User: What surface of the target does the binder cover?

Model: The target is a lipocalin/cytosolic fatty-acid binding domain-containing protein from Eleutherozoa. The binder, a 94-residue minibinder, covers a largely hydrophobic helical patch and the neighbouring loops and strands. All structures and binding effects here are predictions and may be mistaken.

User: These are the sequences.

Target: MAPIDLDGTWKLVKNENLDAFLKAMGLNFAVRKMAAAATPVLEITQKGDVFKVISKGVKTHESNYTVGQEFTDKNPLNEKETSTYSPVWDGDKLRIDNKSNPEAIHVVRELIDGQLVQTQTIGSGDKAVVSKRIFAKK

Starting binder: DEEELSALDEKLLALAALVANFDGEDEEESKEEAKELSAKAVGKSEDEMYEVLKNKAKKKGDKGEILIKIIDIAKENDPTAKEIVQAFYLIYWL

A model of the two together, with the target as the first chain:
Amino acid sequence: MAPIDLDGTWKLVKNENLDAFLKAMGLNFAVRKMAAAATPVLEITQKGDVFKVISKGVKTHESNYTVGQEFTDKNPLNEKETSTYSPVWDGDKLRIDNKSNPEAIHVVRELIDGQLVQTQTIGSGDKAVVSKRIFAKK
Amino acid sequence: DEEELSALDEKLLALAALVANFDGEDEEESKEEAKELSAKAVGKSEDEMYEVLKNKAKKKGDKGEILIKIIDIAKENDPTAKEIVQAFYLIYWL
Repeated sequence: MAPIDLDGTWKLVKNENLDAFLKAMGLNFAVRKMAAAATPVLEITQKGDVFKVISKGVKTHESNYTVGQEFTDKNPLNEKETSTYSPVWDGDKLRIDNKSNPEAIHVVRELIDGQLVQTQTIGSGDKAVVSKRIFAKK
Repeated sequence: DEEELSALDEKLLALAALVANFDGEDEEESKEEAKELSAKAVGKSEDEMYEVLKNKAKKKGDKGEILIKIIDIAKENDPTAKEIVQAFYLIYWL
């Protein structure tokens, strides 16, 4: 049994530390402002450990994976490149690491008070920059 | 002999793709919309280009307000086409 149920349609309602996170990714001012204005919708279909995650907004991106199994997907900074990702359960949190580049972004998804809280981290240790995107169920 | 696009034309193509794909509609229908929108704005001044794009965005329902805000940010900050495309990847990645 999966430790949490992320199934549903989720709309972004709050960002925390997003500008610092985007700056750490090397994004210039205009790109950071444009990205910060978007309010994507996450459509998650979850059957146990099997996920289909569709991010809808200005452009649609679909990821399909099973927790515990590596998958390939596009690089967020370059659509023409792919990376290998490792989704795992970390207690009641879904953690997805980029195995192709450990210093790249990793994502943790969890439920807090009925909201999907996505924690995005770039870097490691003292140099890590952490941002949260908080989604409410539609 | 590859056709050289102006920086403004490249920005138009990127923004037209953004506007056309905003609703997550049929991929082929979105491609045709992006082509039509690009054709309306080619050869216009930069201000006229933004007006054409915003007028189309206003017709995108409840998400049109978000798209207009993004277009206004692009107008204020004058990003390159490459920078606009990079913003698309970030917005959709997760």

Each mutation is in the binder and is judged against the reference, the best design so far. The first trial is Glu4Asn, in helix 1, where the glutamate has no steady target contact. Is my colleague right that it binds more poorly?

Model: No, predicted binding is comparable. Asn4 also makes no lasting contact, which probably explains the indifference. The starting design remains the reference.

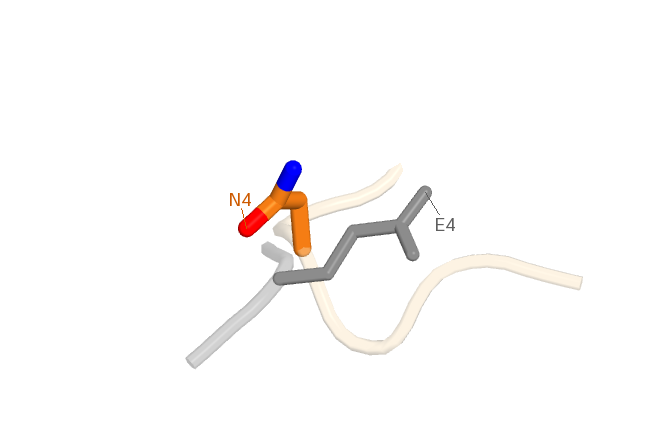
Glu4Asn, with no target residue near enough to draw; close-ups show old side chains in gray, new ones in orange and target residues in blue. The close-ups each come from a single predicted structure, whose polar contacts are dashed; the description keeps to bonds found in a majority of the models.

User: In helix 5, Ala87 rests on the target's Val31 and Met34, while Tyr92 touches its Gly57 and Lys59 and makes a backbone hydrogen bond to Ser55. Would Ala87Trp with Tyr92Trp beat the reference?

Model: Probably not; it is predicted to fall far short. No reliable bound structure emerges. The bulky rings may not fit, though neither is tested alone.

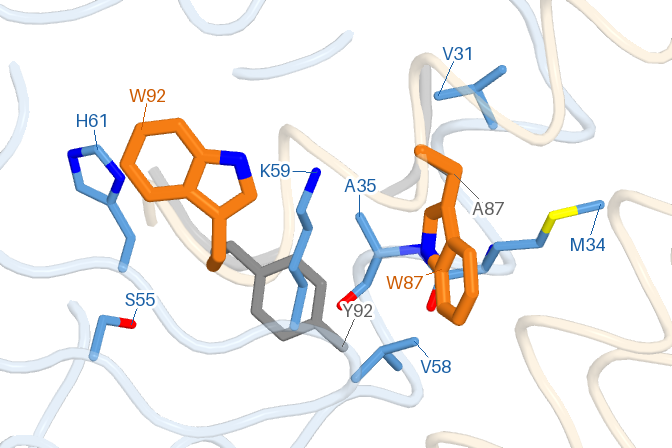
Ala87Trp and Tyr92Trp with target Val31, Met34, Ser55 and Lys59.

User: Ile73, in helix 4, lies against the target's Lys33 and Met34, and the binder's loop residue Pro79 grazes Ala30 and Met34. Pick the word for Ile73Trp with Pro79Thr: stronger or weaker?

Model: Much weaker, by prediction. The binder's placement becomes uncertain. Tryptophan could crowd the target's helix, or losing proline could loosen the loop.

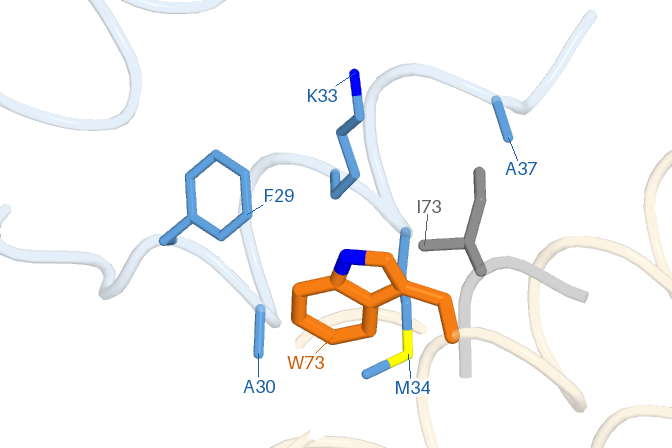
Ile73Trp with target Lys33, Met34 and Ala37.

User: Ile66, in helix 4, brushes the target's Ala37, Ala38 and Thr39. In helix 5, Tyr89 touches its Glu79, and Tyr92 sits by Ser55, Gly57 and Lys59. If I introduce Ile66Glu, Tyr89Asn and Tyr92Lys, does binding go down?

Model: No, predicted binding rises greatly, and this becomes the reference. Glu66 meets the target's Ala38 and Val58 and hydrogen-bonds to the Thr39 backbone. Asn89 still touches Glu79. Lys92 keeps the Ser55 bond, lies along Lys59, Thr60 and His61, and forms a salt bridge with Glu79. Polar partners plausibly suit these edges of the site, but no single mutation can take the credit.

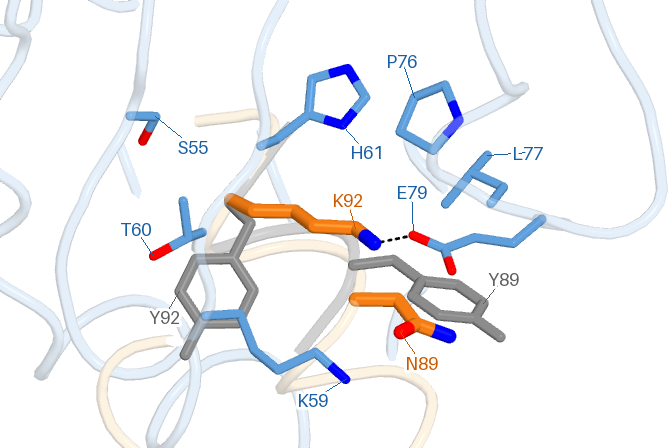
Tyr92Lys and Tyr89Asn with target Ser55, Lys59, His61 and Glu79.

User: Ile70, in helix 4, contacts the target's Met34, Ile73 its Lys33 and Met34, and Gln86, in helix 5, its Leu27 and Val31. Do Ile70Trp, Ile73Ser and Gln86Val make a weaker or stronger partner?

Model: A far weaker one, the predictions say, with no dependable docking. Enlarging one isoleucine and shrinking the other may spoil the fit around Met34; valine's share is unknown.

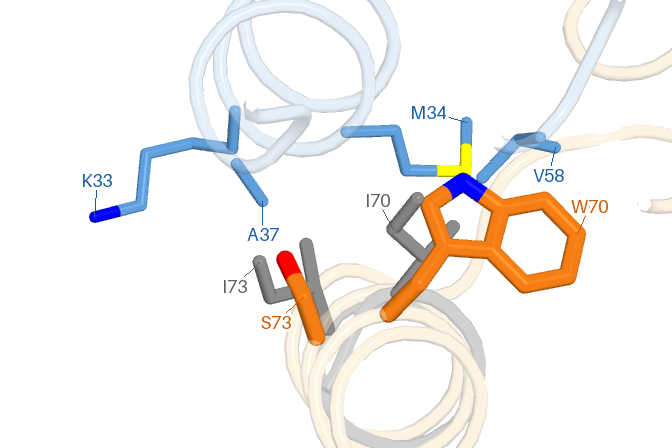
Ile70Trp and Ile73Ser, laid onto the earlier design's pose, with target Lys33, Met34 and Val58.

User: Ala87Arg replaces the alanine against the target's Val31 and Met34. My colleague expects poorer binding. Is that so?

Model: Yes, predicted binding is far poorer. This mutation alone leaves no convincing complex. A long, charged side chain probably cannot fit this close hydrophobic contact.

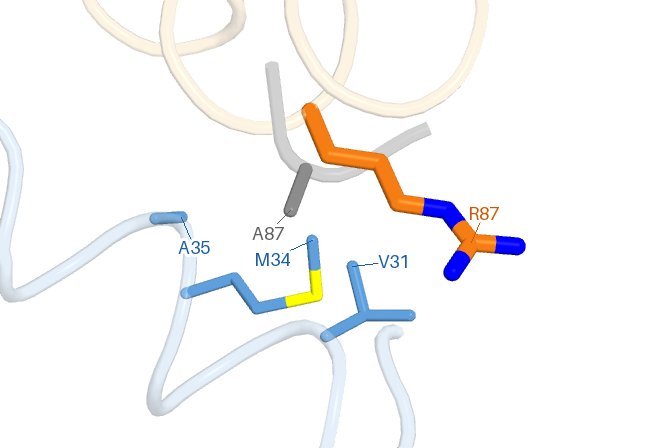
Ala87Arg with target Val31, Met34 and Ala35.

User: Asn77, in helix 4, touches the target's Phe29 and Ala30. In helix 5, Ile84 touches its Met34, and Phe88 its Val58 and Lys59. Would Asn77Gln, Ile84Lys and Phe88Leu together beat the reference?

Model: Probably not; the predicted loss is large, and no trustworthy arrangement appears. A charge beside Met34 is one suspect, but the other mutations could matter too.

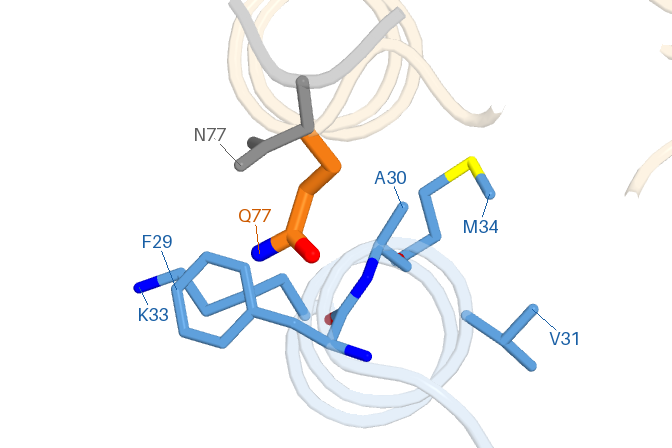
Asn77Gln, laid onto the earlier design's pose, with target Phe29 and Ala30.

User: The binder's Ala74, in helix 4, only skims the target's Met34. Is Ala74Leu stronger or weaker?

Model: Much weaker, as computed, with no settled binding position. Despite the light contact, there seems to be little room for a larger side chain.

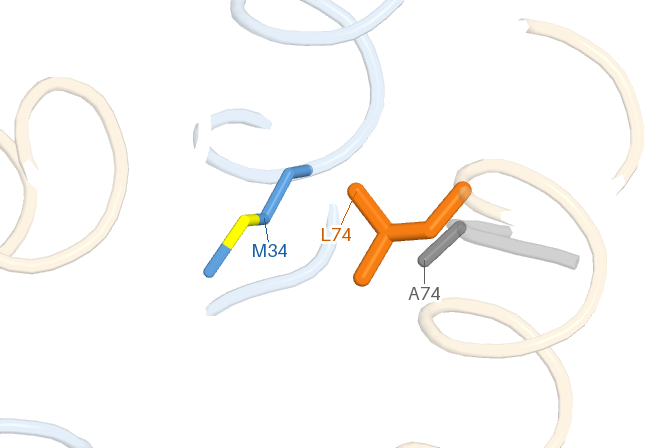
Ala74Leu with target Met34.

User: Trp93, ending helix 5, leans on the target's Pro76. If I introduce Trp93Tyr, does binding drop?

Model: No, it is predicted to rise, making this the reference. Tyr93 keeps Pro76, adds the target's His61 and Glu79, and hydrogen-bonds to Glu79. A smaller ring with a hydroxyl apparently suits this partly polar spot, even though Lys92 loses its Ser55 bond.

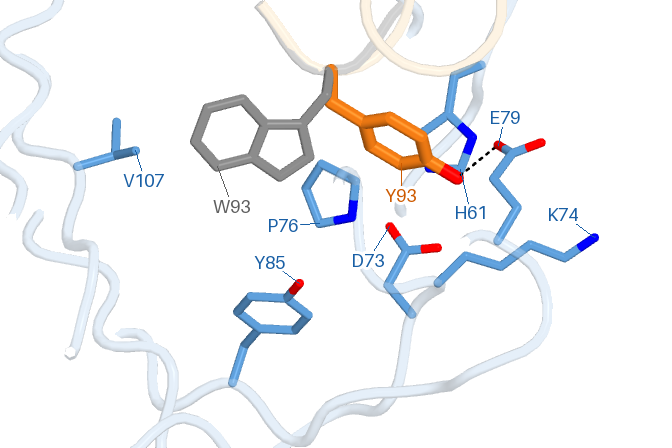
Trp93Tyr with target His61, Pro76 and Glu79.

User: Lys69, in helix 4, has no steady partner, Ala87 meets the target's Val31 and Met34, and Tyr93 has the contacts just described. Do Lys69Leu, Ala87Val and Tyr93Phe make a weaker or stronger partner?

Model: Weaker, by prediction. Leu69 reaches the target's Ala37, and Val87 retains alanine's partners. Phe93 touches its His61, Lys74 and Pro76 but loses Glu79. The missing hydroxyl may matter, as may valine's extra bulk.

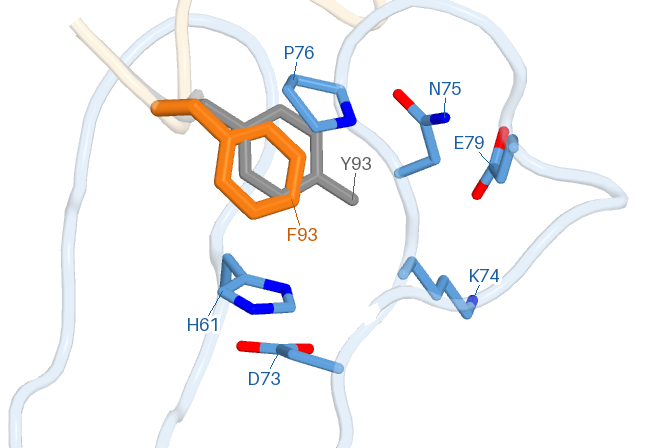
Tyr93Phe with target His61, Lys74, Pro76 and Glu79.

User: Gln86 touches the target's Leu27 and Val31, and Asn89 its Glu79, while Lys92 lies along Lys59, Thr60 and His61 and pairs with Glu79. Is my colleague right that Gln86Lys, Asn89Phe and Lys92Tyr together bind more poorly?

Model: Yes, far more poorly in the prediction. Lys86 keeps only Leu27. Phe89 spreads over the target's loop around Pro76, and Tyr92 regains the Ser55 bond, but the salt bridge and Tyr93's hydrogen bond to Glu79 both disappear. Extra aromatic packing seems a poor substitute for them.

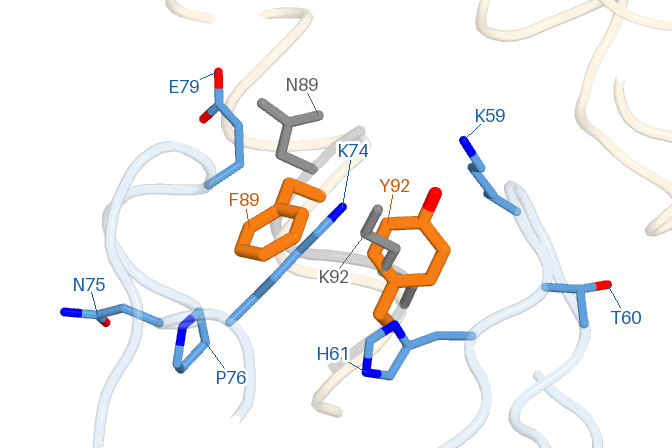
Lys92Tyr and Asn89Phe with target Lys59, His61, Pro76 and Glu79.

User: Glu83, in helix 5, hydrogen-bonds to the target's Asn28 and lies against it and Val31. Would Glu83Ser beat the reference?

Model: Probably not; it is predicted to fall short. Ser83 keeps the hydrogen bond but loses the packing, and the binder's Asn77 loses the target's Ala30. Side-chain length appears to count alongside polarity.

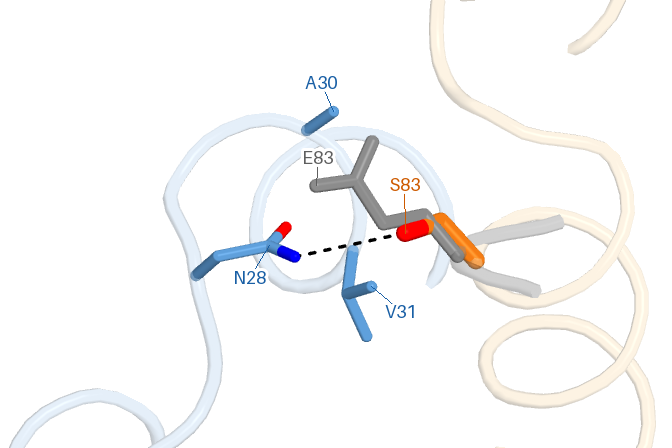
Glu83Ser with target Asn28, Ala30 and Val31.

User: The binder's Phe22, in helix 1, touches the target's Gly57 and Val58, and Leu90, in helix 5, its Leu27. Is Phe22Val with Leu90Ile stronger or weaker?

Model: Stronger, as modelled, so it becomes the reference. Val22 keeps Val58, and Ile90 reaches the target's Met25 as well as Leu27. The binder's Lys63 and Leu67 now meet Gly57 and Val58, respectively. Removing the ring may let that target loop settle against helix 4, though either mutation could be responsible.

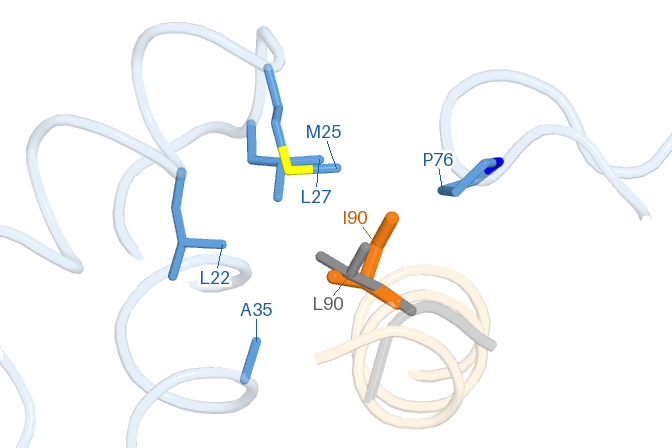
Leu90Ile with target Leu22, Met25 and Leu27.

User: The binder's Leu18, in helix 1, just grazes the target's Lys59. If I introduce Leu18Ser, does binding go down?

Model: No, predicted binding holds steady, and the reference stays. Serine grazes Lys59 too, so the position seems peripheral.

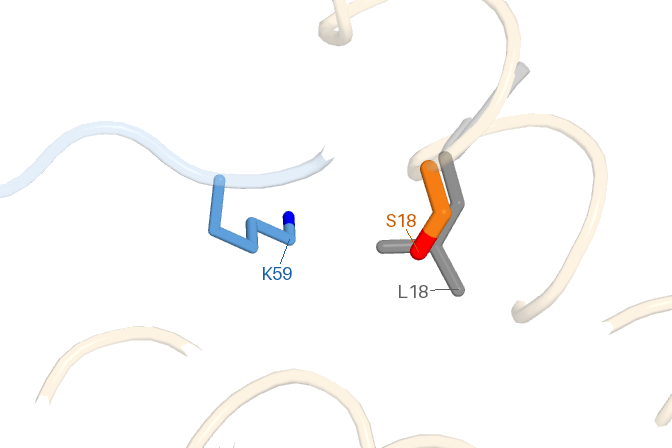
Leu18Ser with target Lys59.

User: The binder's Ala74 skims the target's Met34, Glu83 bonds to its Asn28 and touches Val31, and Lys92 touches Lys59 and pairs with Glu79. Do Ala74Glu, Glu83Leu and Lys92Asp make a weaker or stronger partner?

Model: A far weaker one is predicted, with no credible bound structure. Each could hurt: Glu74 adds bulk and charge near Met34, Leu83 has no side-chain hydrogen bond to offer, and Asp92 would likely repel the target's Glu79.

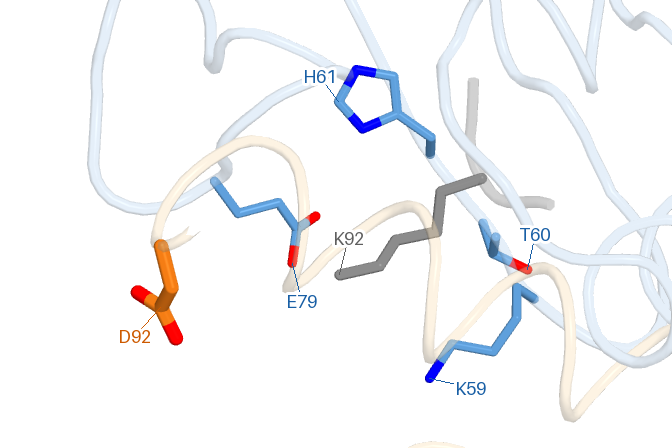
Lys92Asp, laid onto the earlier design's pose, with target Lys59 and Glu79.

User: Ile70 spans the target's Met34 and Val58, while Ile91, in helix 5, touches its Ala35, Ala38, Val58 and Lys59. My colleague thinks Ile70Leu with Ile91Val binds more poorly. True?

Model: Yes, the predicted drop is large. Leu70 keeps its partners and adds the target's Ala37, but Val91 holds only Ala35 and Ala38. Valine may be too short to reach the Val58 loop.

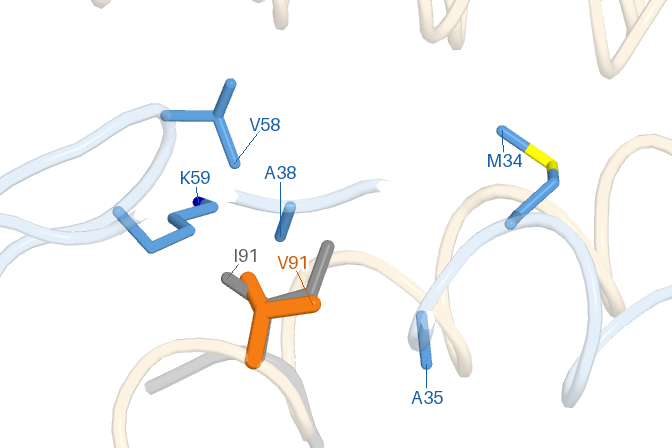
Ile91Val with target Ala35, Ala38, Val58 and Lys59.

User: Would Ile70Leu alone, replacing that isoleucine between the target's Met34 and Val58, beat the reference?

Model: Probably not; predicted binding falls, though less than with the pair, suggesting that Ile91Val adds its own cost. Leu70 again gains the target's Ala37, but Asn77 loses Ala30 and Ile91 loses Lys59. Leucine's different branching may shift the helices.

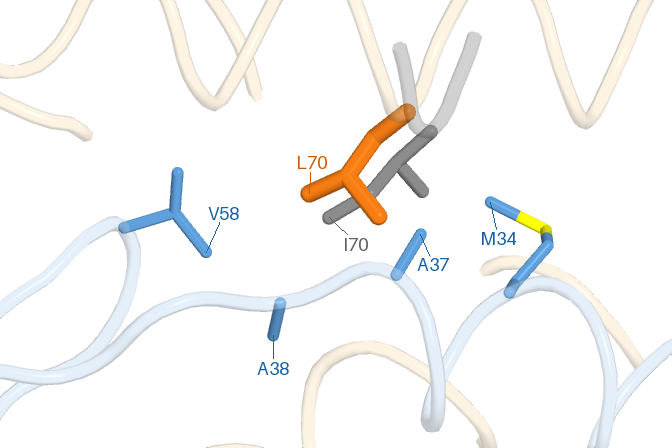
Ile70Leu with target Met34, Ala37 and Val58.

User: Which design is best overall?

Model: The one carrying Phe22Val, Ile66Glu, Tyr89Asn, Leu90Ile, Tyr92Lys and Trp93Tyr. It is predicted to bind far better than the start, with a confidently modelled interface.

Its sequence is: DEEELSALDEKLLALAALVANVDGEDEEESKEEAKELSAKAVGKSEDEMYEVLKNKAKKKGDKGEELIKIIDIAKENDPTAKEIVQAFNIIKYL

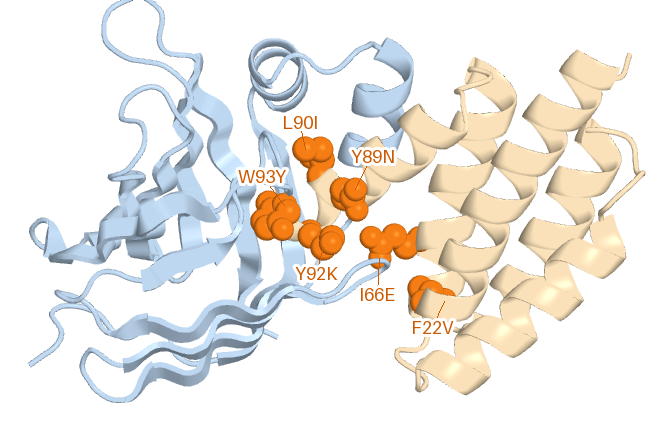
The whole final complex, with the target pale blue, the binder pale orange and side chains that differ from the start as orange spheres.

User: What does this target want from a binder?

Model: The predictions favor a closely fitted hydrophobic centre from helices 4 and 5. Around the target's Val31 and Met34, that means alanine at binder positions 74 and 87 and isoleucine at 70, 73 and 84. Ile91 links the target's helix to its Val58 loop, which Val22 and Phe88 also touch, and Ile90 covers its Met25 and Leu27.

At the edges they favor polar side chains with reach: Glu83 for the target's Asn28, Glu66 for its Thr39 backbone, and Lys92 and Tyr93 for its Glu79, with Asn89 alongside. Only the preferences at 70, 74, 83, 87 and 93 are backed by single mutations.

They disfavor bulk or charge crowded against Met34, leucine at 70, shorter side chains at 83 or 91, and giving up the polar bonds to the target's Glu79, even for additional packing.